# Substitutions in a minibinder against an MmcQ/YjbR family protein

Our target was an MmcQ/YjbR family DNA-binding protein from Methanosarcinales.

Target sequence: MRSYSEKEMKDLRCTFEKTVLNWSHVTQKKTFGCPSYQADGKTFAILVTKGVLITKIDMAVKDTLPDQHQDGAIHTSKRNIEHWIRVPMNNEAEIEEIIPIVRRSSEIVLQEE

Starting minibinder: NNLPYKPMSHKETKKVIKKMYDEGEITKKVYKKLMKTVKGYENLTLNDVLILVVLVAQEIASQ

Every structure and binding effect here was computed, and none was measured.

## Leu44Gly and Leu46Ile

Given Leu44Gly and Leu46Ile, the binder was predicted to bind far worse than the starting sequence, our working design. Its loop residue Leu44 had rested against the target's Phe32, while its Leu46 only grazed target Asn80. The mutant could not be placed reliably. Glycine may have removed a hydrophobic contact and loosened the loop, but neither substitution was tried alone.

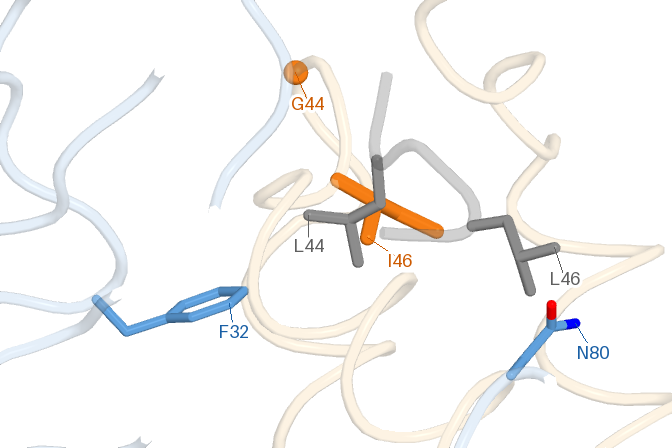
Leu44Gly and Leu46Ile, laid onto the earlier pose near target Phe32 and Asn80, with old side chains gray, new ones orange and target residues blue. Dashes in these pictures mark polar contacts in a single prediction; the description keeps to bonds found in a majority of the models.

## Asp48Glu

What Asp48Glu did to predicted binding was weaken it. Asp48, in the binder's third helix, had lain against target Phe32. Glutamate met target Trp84 instead, and the binder sat differently. The charge was the same, so the extra length may have been hard to accommodate.

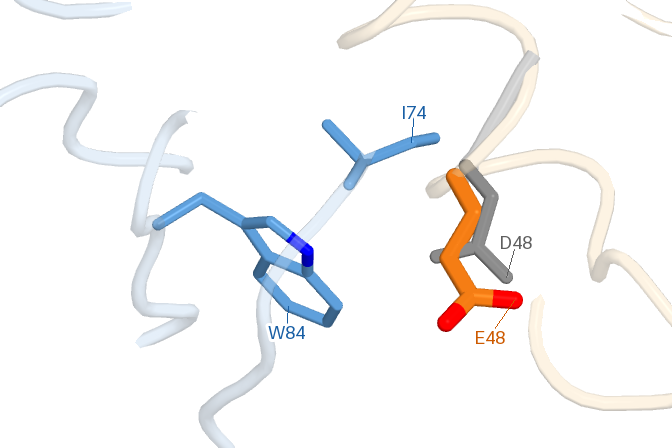
Asp48Glu near target Ile74 and Trp84, with the old binder laid onto the new pose.

## Glu25Phe

Following Glu25Phe, predicted affinity fell steeply. The binder's loop glutamate had touched target Thr76 and Lys78, and with phenylalanine no dependable complex emerged. A bulky, nonpolar ring plausibly suited those polar neighbours poorly.

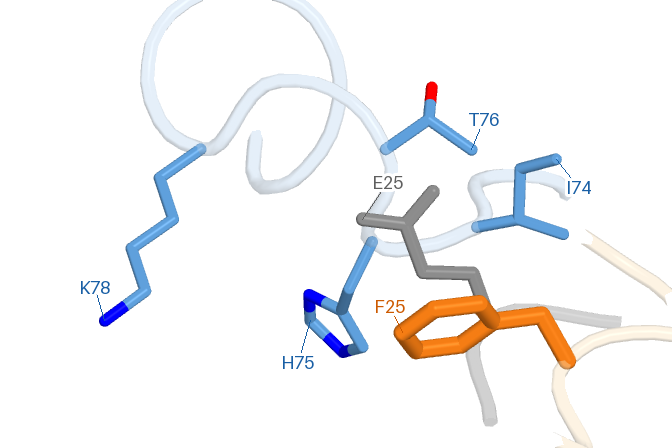
Glu25Phe beside target Ile74, His75, Thr76 and Lys78.

## Val53Gly

The Val53Gly mutant's modelled grip was far looser than before, and its position on the target was uncertain. Yet the binder's Val53 had made no lasting target contact. Glycine tends to destabilize helices, so the damage may have been to the third helix itself.

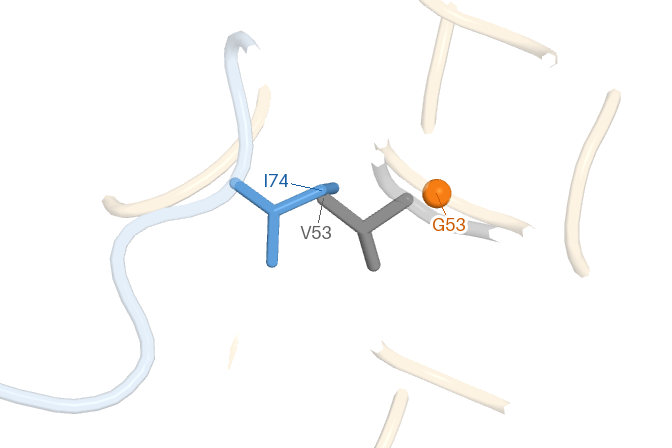
Val53Gly near target Ile74.

## Val56Ile and Gln58Glu

The mutant with Val56Ile and Gln58Glu showed essentially unchanged predicted binding. The binder's new Glu58 formed a salt bridge with target Arg86, and its Glu25 gained a hydrogen bond to target Asn80. Meanwhile, target Met1 lost its contact with binder Leu52 and was only brushed by position 56. Gains and losses may have cancelled, and neither substitution was kept.

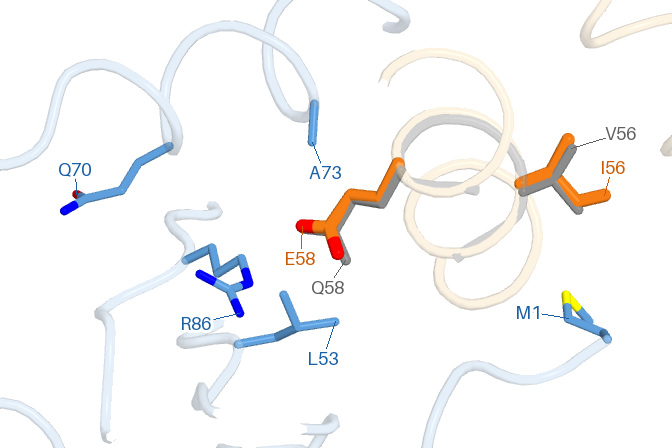
Gln58Glu and Val56Ile with target Met1, Leu53 and Arg86.

## Leu55Phe

With Leu55Phe, the binder was expected to bind much worse. Its Leu55 had nestled among target Met1, Ser3, Phe32 and Cys34. Phenylalanine kept those neighbours and also reached target Val48 and Leu53. So touching more of the target did not help, perhaps because the rigid ring crowded a site that fitted leucine.

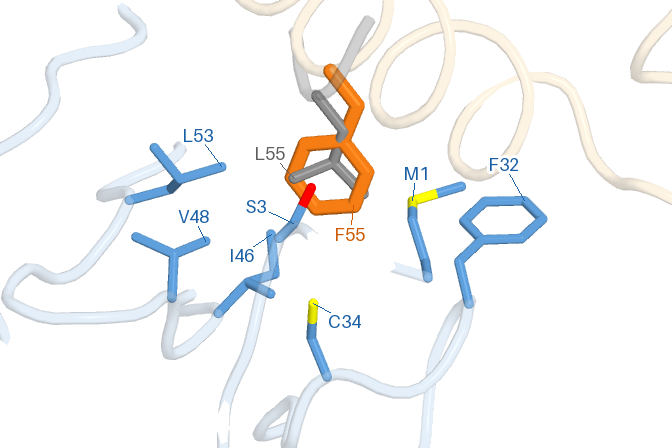
Leu55Phe among target Met1, Ser3, Phe32, Cys34, Val48 and Leu53.

## Val30Ala, Asn47Val, Leu50Asn and Ile51Gln

Together, Val30Ala, Asn47Val, Leu50Asn and Ile51Gln weakened predicted binding. Binder position 50 kept target Ile81 but lost Asn80 and Trp84, while position 47 remained marginal. The binder's Gln51 retained isoleucine's target neighbours, Thr31, Phe32, Ile46 and Trp84, and hydrogen-bonded to the Thr31 backbone.

Elsewhere, binder Ala30 met target Ala73, and backbone hydrogen bonds formed to target Ala73 and His75. Placing polar amides against hydrophobic surface may have outweighed those gains, though no single substitution could be blamed.

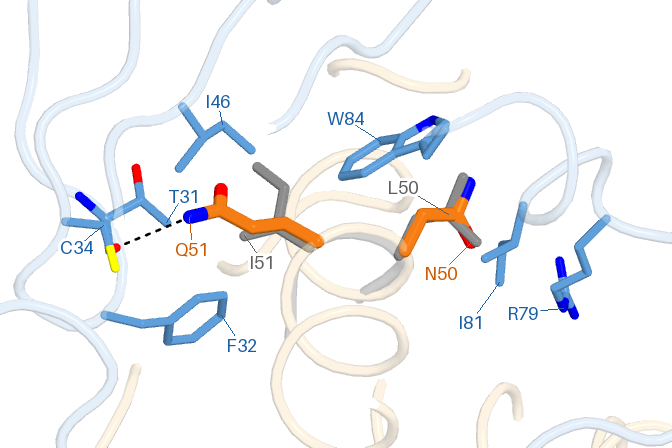
Ile51Gln and Leu50Asn with target Thr31, Phe32, Ile46, Ile81 and Trp84.

## Gln58Ile

After Gln58Ile, predicted affinity rose. Glutamine, late in the binder's third helix, had only skimmed target Leu53 and Arg86. Isoleucine settled against that leucine, which lay in a strand. Recall that glutamate here, alongside Val56Ile, had reached the arginine for no net gain, so hydrophobic contact appeared the better use of this position. This mutant became the working design.

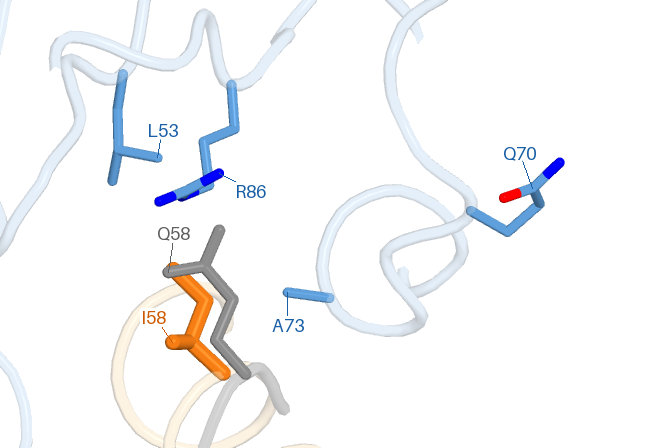
Gln58Ile near target Leu53, Gln70, Ala73 and Arg86.

## Lys33Tyr, Thr37Ile, Asn47Glu and Leu50Asp

With Lys33Tyr, Thr37Ile, Asn47Glu and Leu50Asp, the computed grip was tighter than before. Binder Asn47 had hydrogen-bonded to target Thr43; glutamate did so too, while also binding its backbone and lying against it. Binder Asp50 gave up leucine's contact with target Ile81, stayed against Trp84 and formed a salt bridge with Arg79.

In the binder's second helix, Tyr33 just reached target Met1, and Ile37 had no stable partner. Binder Tyr5 also gained a hydrogen bond to target Glu112. The new polar pairings offered a plausible explanation, but the credit belonged to the group, and all four substitutions were carried forward.

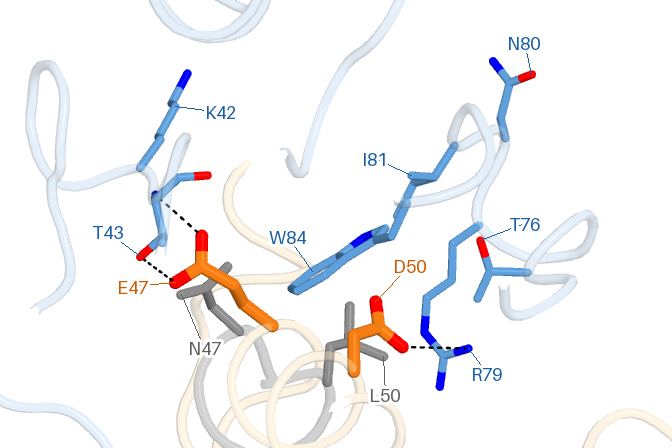
Leu50Asp and Asn47Glu with target Thr43, Arg79, Ile81 and Trp84.

## Ser62Glu

The Ser62Glu mutant showed far poorer predicted binding. Serine, near the binder's C-terminus, had no regular target partner. Glutamate formed a salt bridge with target Arg86, and the binder shifted. That attractive pairing may have come at the expense of the overall fit.

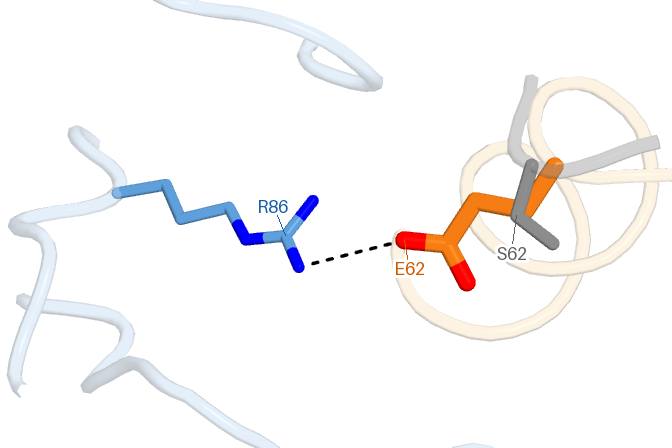
Ser62Glu beside target Arg86.

## Tyr41His, Glu47Asp, Asp50Leu and Val53Ala

Once given Tyr41His, Glu47Asp, Asp50Leu and Val53Ala, the binder was predicted to bind far worse. Its His41 lost tyrosine's contact with target Phe32. Its shorter Asp47 still hydrogen-bonded to target Thr43, but no longer to the backbone, and its Leu50 gave up the salt bridge to target Arg79. Binder positions 53 and 54 also parted from target Ile74 and Leu53, respectively. Any of these losses could have contributed.

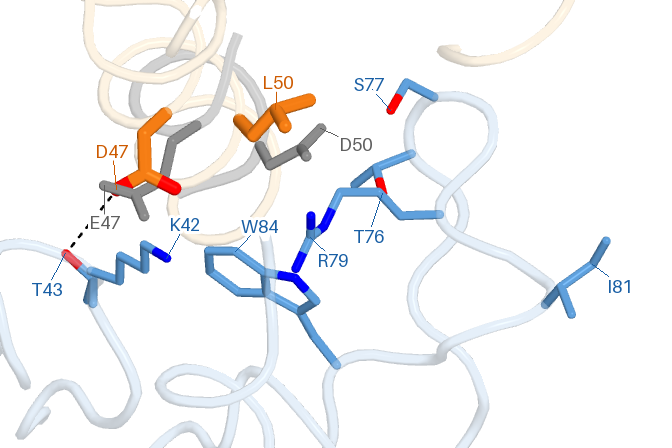
Asp50Leu and Glu47Asp with target Lys42, Thr43, Arg79 and Trp84.

## Ile51Ala and Val56Ile

What Ile51Ala and Val56Ile did to predicted binding was leave it about as it was. Binder Ile51 had touched target Thr31, Phe32, Thr43, Ile46 and Trp84, whereas alanine reached only Trp84. Position 56 grazed target Met1 either way. The contacts did not explain why so large a loss was tolerated, and the working design stayed the same.

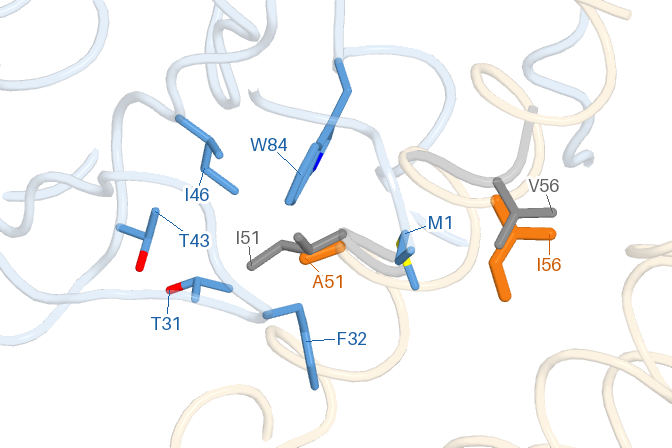
Ile51Ala and Val56Ile with target Met1, Thr31, Phe32, Thr43, Ile46 and Trp84.

## Asp50Glu and Val54Ala

Following Asp50Glu and Val54Ala, predicted affinity was roughly maintained. The binder's longer acid preserved the salt bridge to target Arg79 and the contact with Trp84. Its Ala54 still touched that tryptophan but lost target Leu53. Either acid seemed able to serve at position 50, though the pair was not adopted.

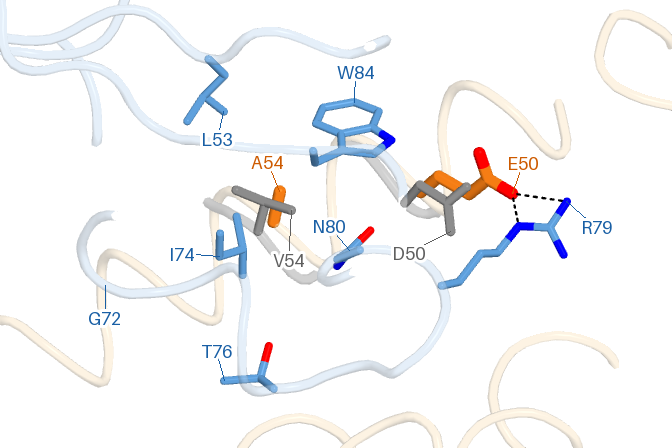
Asp50Glu and Val54Ala near target Leu53, Arg79 and Trp84.

## Pro4Tyr

The Pro4Tyr mutant's predicted grip was tighter. Proline, in the binder's opening loop, had made no persistent contact, while tyrosine lay against target Lys78. Binder Glu25, Ile37 and Leu55 also picked up target Thr76, Met1 and Ser3, respectively. An aromatic ring can rest along lysine's hydrocarbon stem, although removing proline might also have let the loop settle. Tyr4 joined the working design.

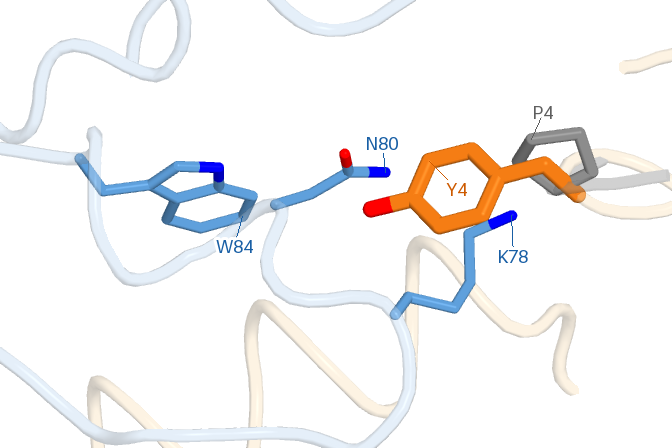
Pro4Tyr with target Lys78, Asn80 and Trp84.

## Leu34Ala and Glu47Gln

The mutant with Leu34Ala and Glu47Gln showed better predicted binding, and both were kept. Binder position 34 had no consistent target contact before or after. Binder Gln47 still lay against target Thr43 and bonded to its backbone, though no longer to its side chain.

Further off, binder Ile37 gained target Phe32 and binder Glu59 gained target Met1, while contacts with target Thr76 and Ile74 lapsed. A small resettling toward the phenylalanine and methionine may have helped, and either substitution could have caused it.

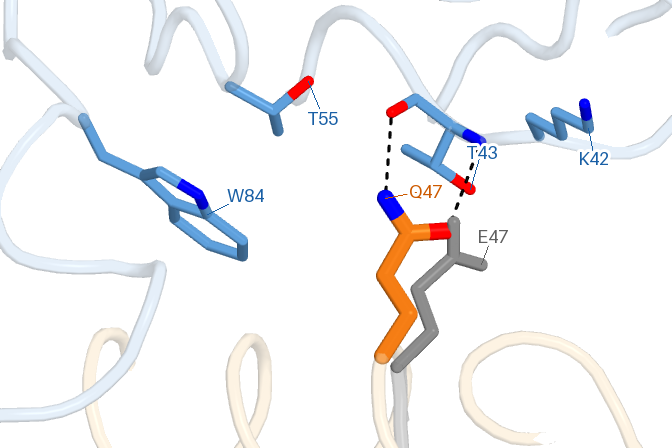
Glu47Gln near target Lys42, Thr43, Thr55 and Trp84.

## Leu46Phe and Leu52Gln

Given Leu46Phe and Leu52Gln, the binder was expected to bind much worse, and no trustworthy placement was found. Its Leu46 had scarcely reached target Arg79, but its Leu52 had leaned on target Met1 and Phe32. A polar amide probably suited that greasy patch badly, though the added bulk at position 46 could also have mattered.

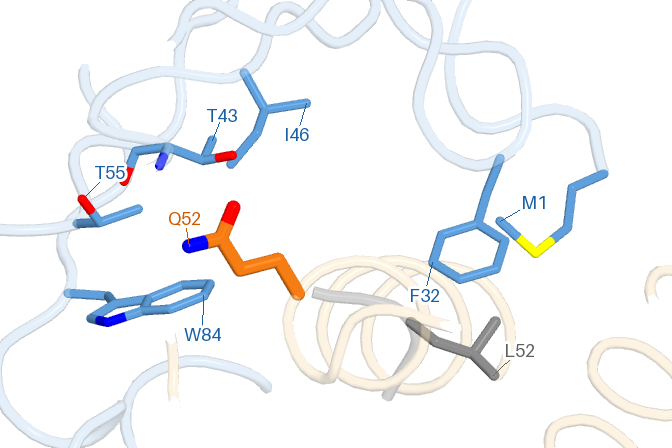
Leu52Gln, laid onto the earlier pose, with target Met1, Phe32, Ile46 and Trp84.

## Tyr5Asp

The effect of Tyr5Asp was to weaken predicted binding greatly. The binder's Tyr5 had rested on target Lys42 and hydrogen-bonded to target Glu112. Aspartate hardly reached the lysine and lost the bond to the glutamate, which its charge may have repelled. A regained hydrogen bond from binder Gln47 to target Thr43 did not compensate.

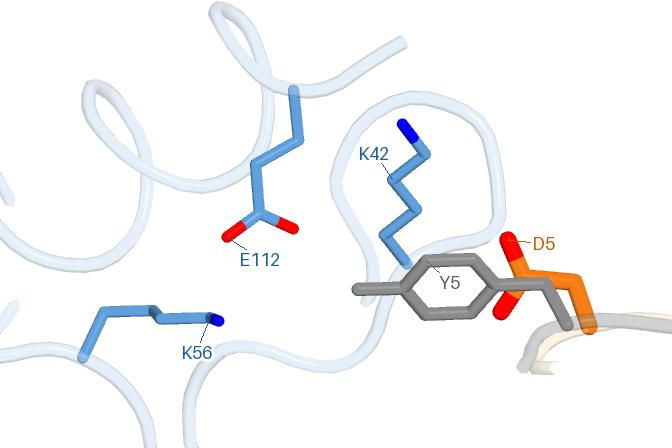
Tyr5Asp with target Lys42, Lys56 and Glu112.

## Ile37Leu

After Ile37Leu, predicted affinity stayed about level. The binder's isoleucine had touched target Met1 and Phe32, and leucine kept only Met1. That suggested the phenylalanine contact was dispensable from this position. The working design retained isoleucine.

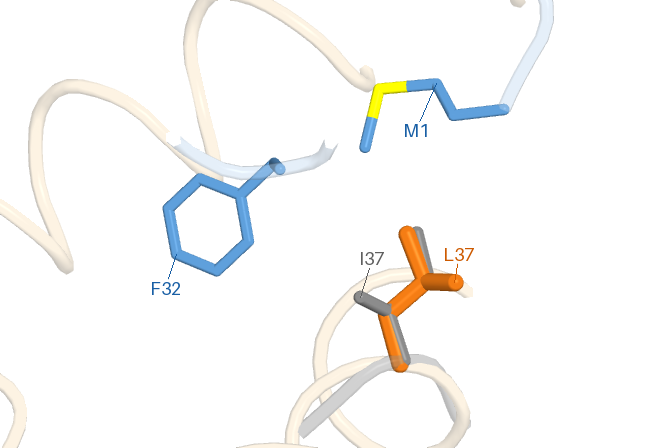
Ile37Leu beside target Met1 and Phe32.

## The best design and what the target favored

The best design carried Pro4Tyr, Lys33Tyr, Leu34Ala, Thr37Ile, Asn47Gln, Leu50Asp and Gln58Ile. It was predicted to bind far better than the start, with a confidently modelled interface.

Final sequence: NNLYYKPMSHKETKKVIKKMYDEGEITKKVYKYAMKIVKGYENLTLQDVDILVVLVAIEIASQ

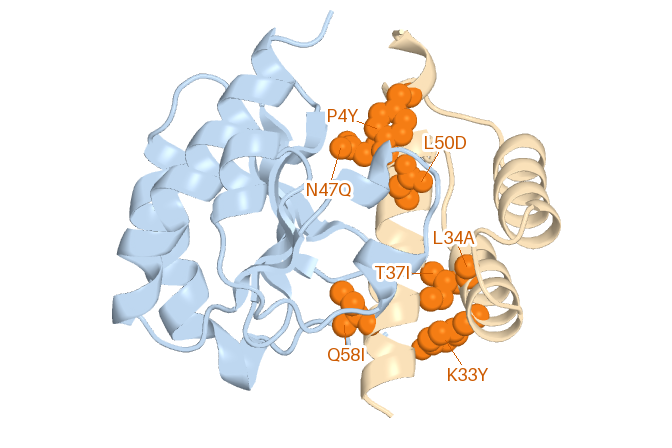
The final complex, with the target pale blue, the binder pale orange and side chains that differ from the start as orange spheres.

So what did this target want? The predictions favored a third helix presenting aliphatic side chains: binder Leu52 and Leu55 against target Met1 and Phe32, and binder Ile58 against target Leu53. The binder's Tyr41, Leu44 and short Asp48 further surrounded that phenylalanine. Positions 51 and 54 faced target Trp84, but each tolerated alanine in a paired substitution.

Around that core, the predictions favored glutamine or glutamate at binder position 47, long enough to reach the backbone of target Thr43, and an acid at 50 for target Arg79, although both preferences came from combined substitutions. They also favored tyrosine at binder position 5, for target Lys42 and Glu112, and at 4, though its contact with target Lys78 was not a firm part of the final interface.

The models argued against aromatic bulk at binder positions 25 and 55, aspartate at 5, a longer acid at 48 and glycine at 53, and less certainly against glycine at 44 and a polar residue at 52. Salt bridges to target Arg86 brought no predicted gain, and the one from position 62 came with a shifted binder and a large loss.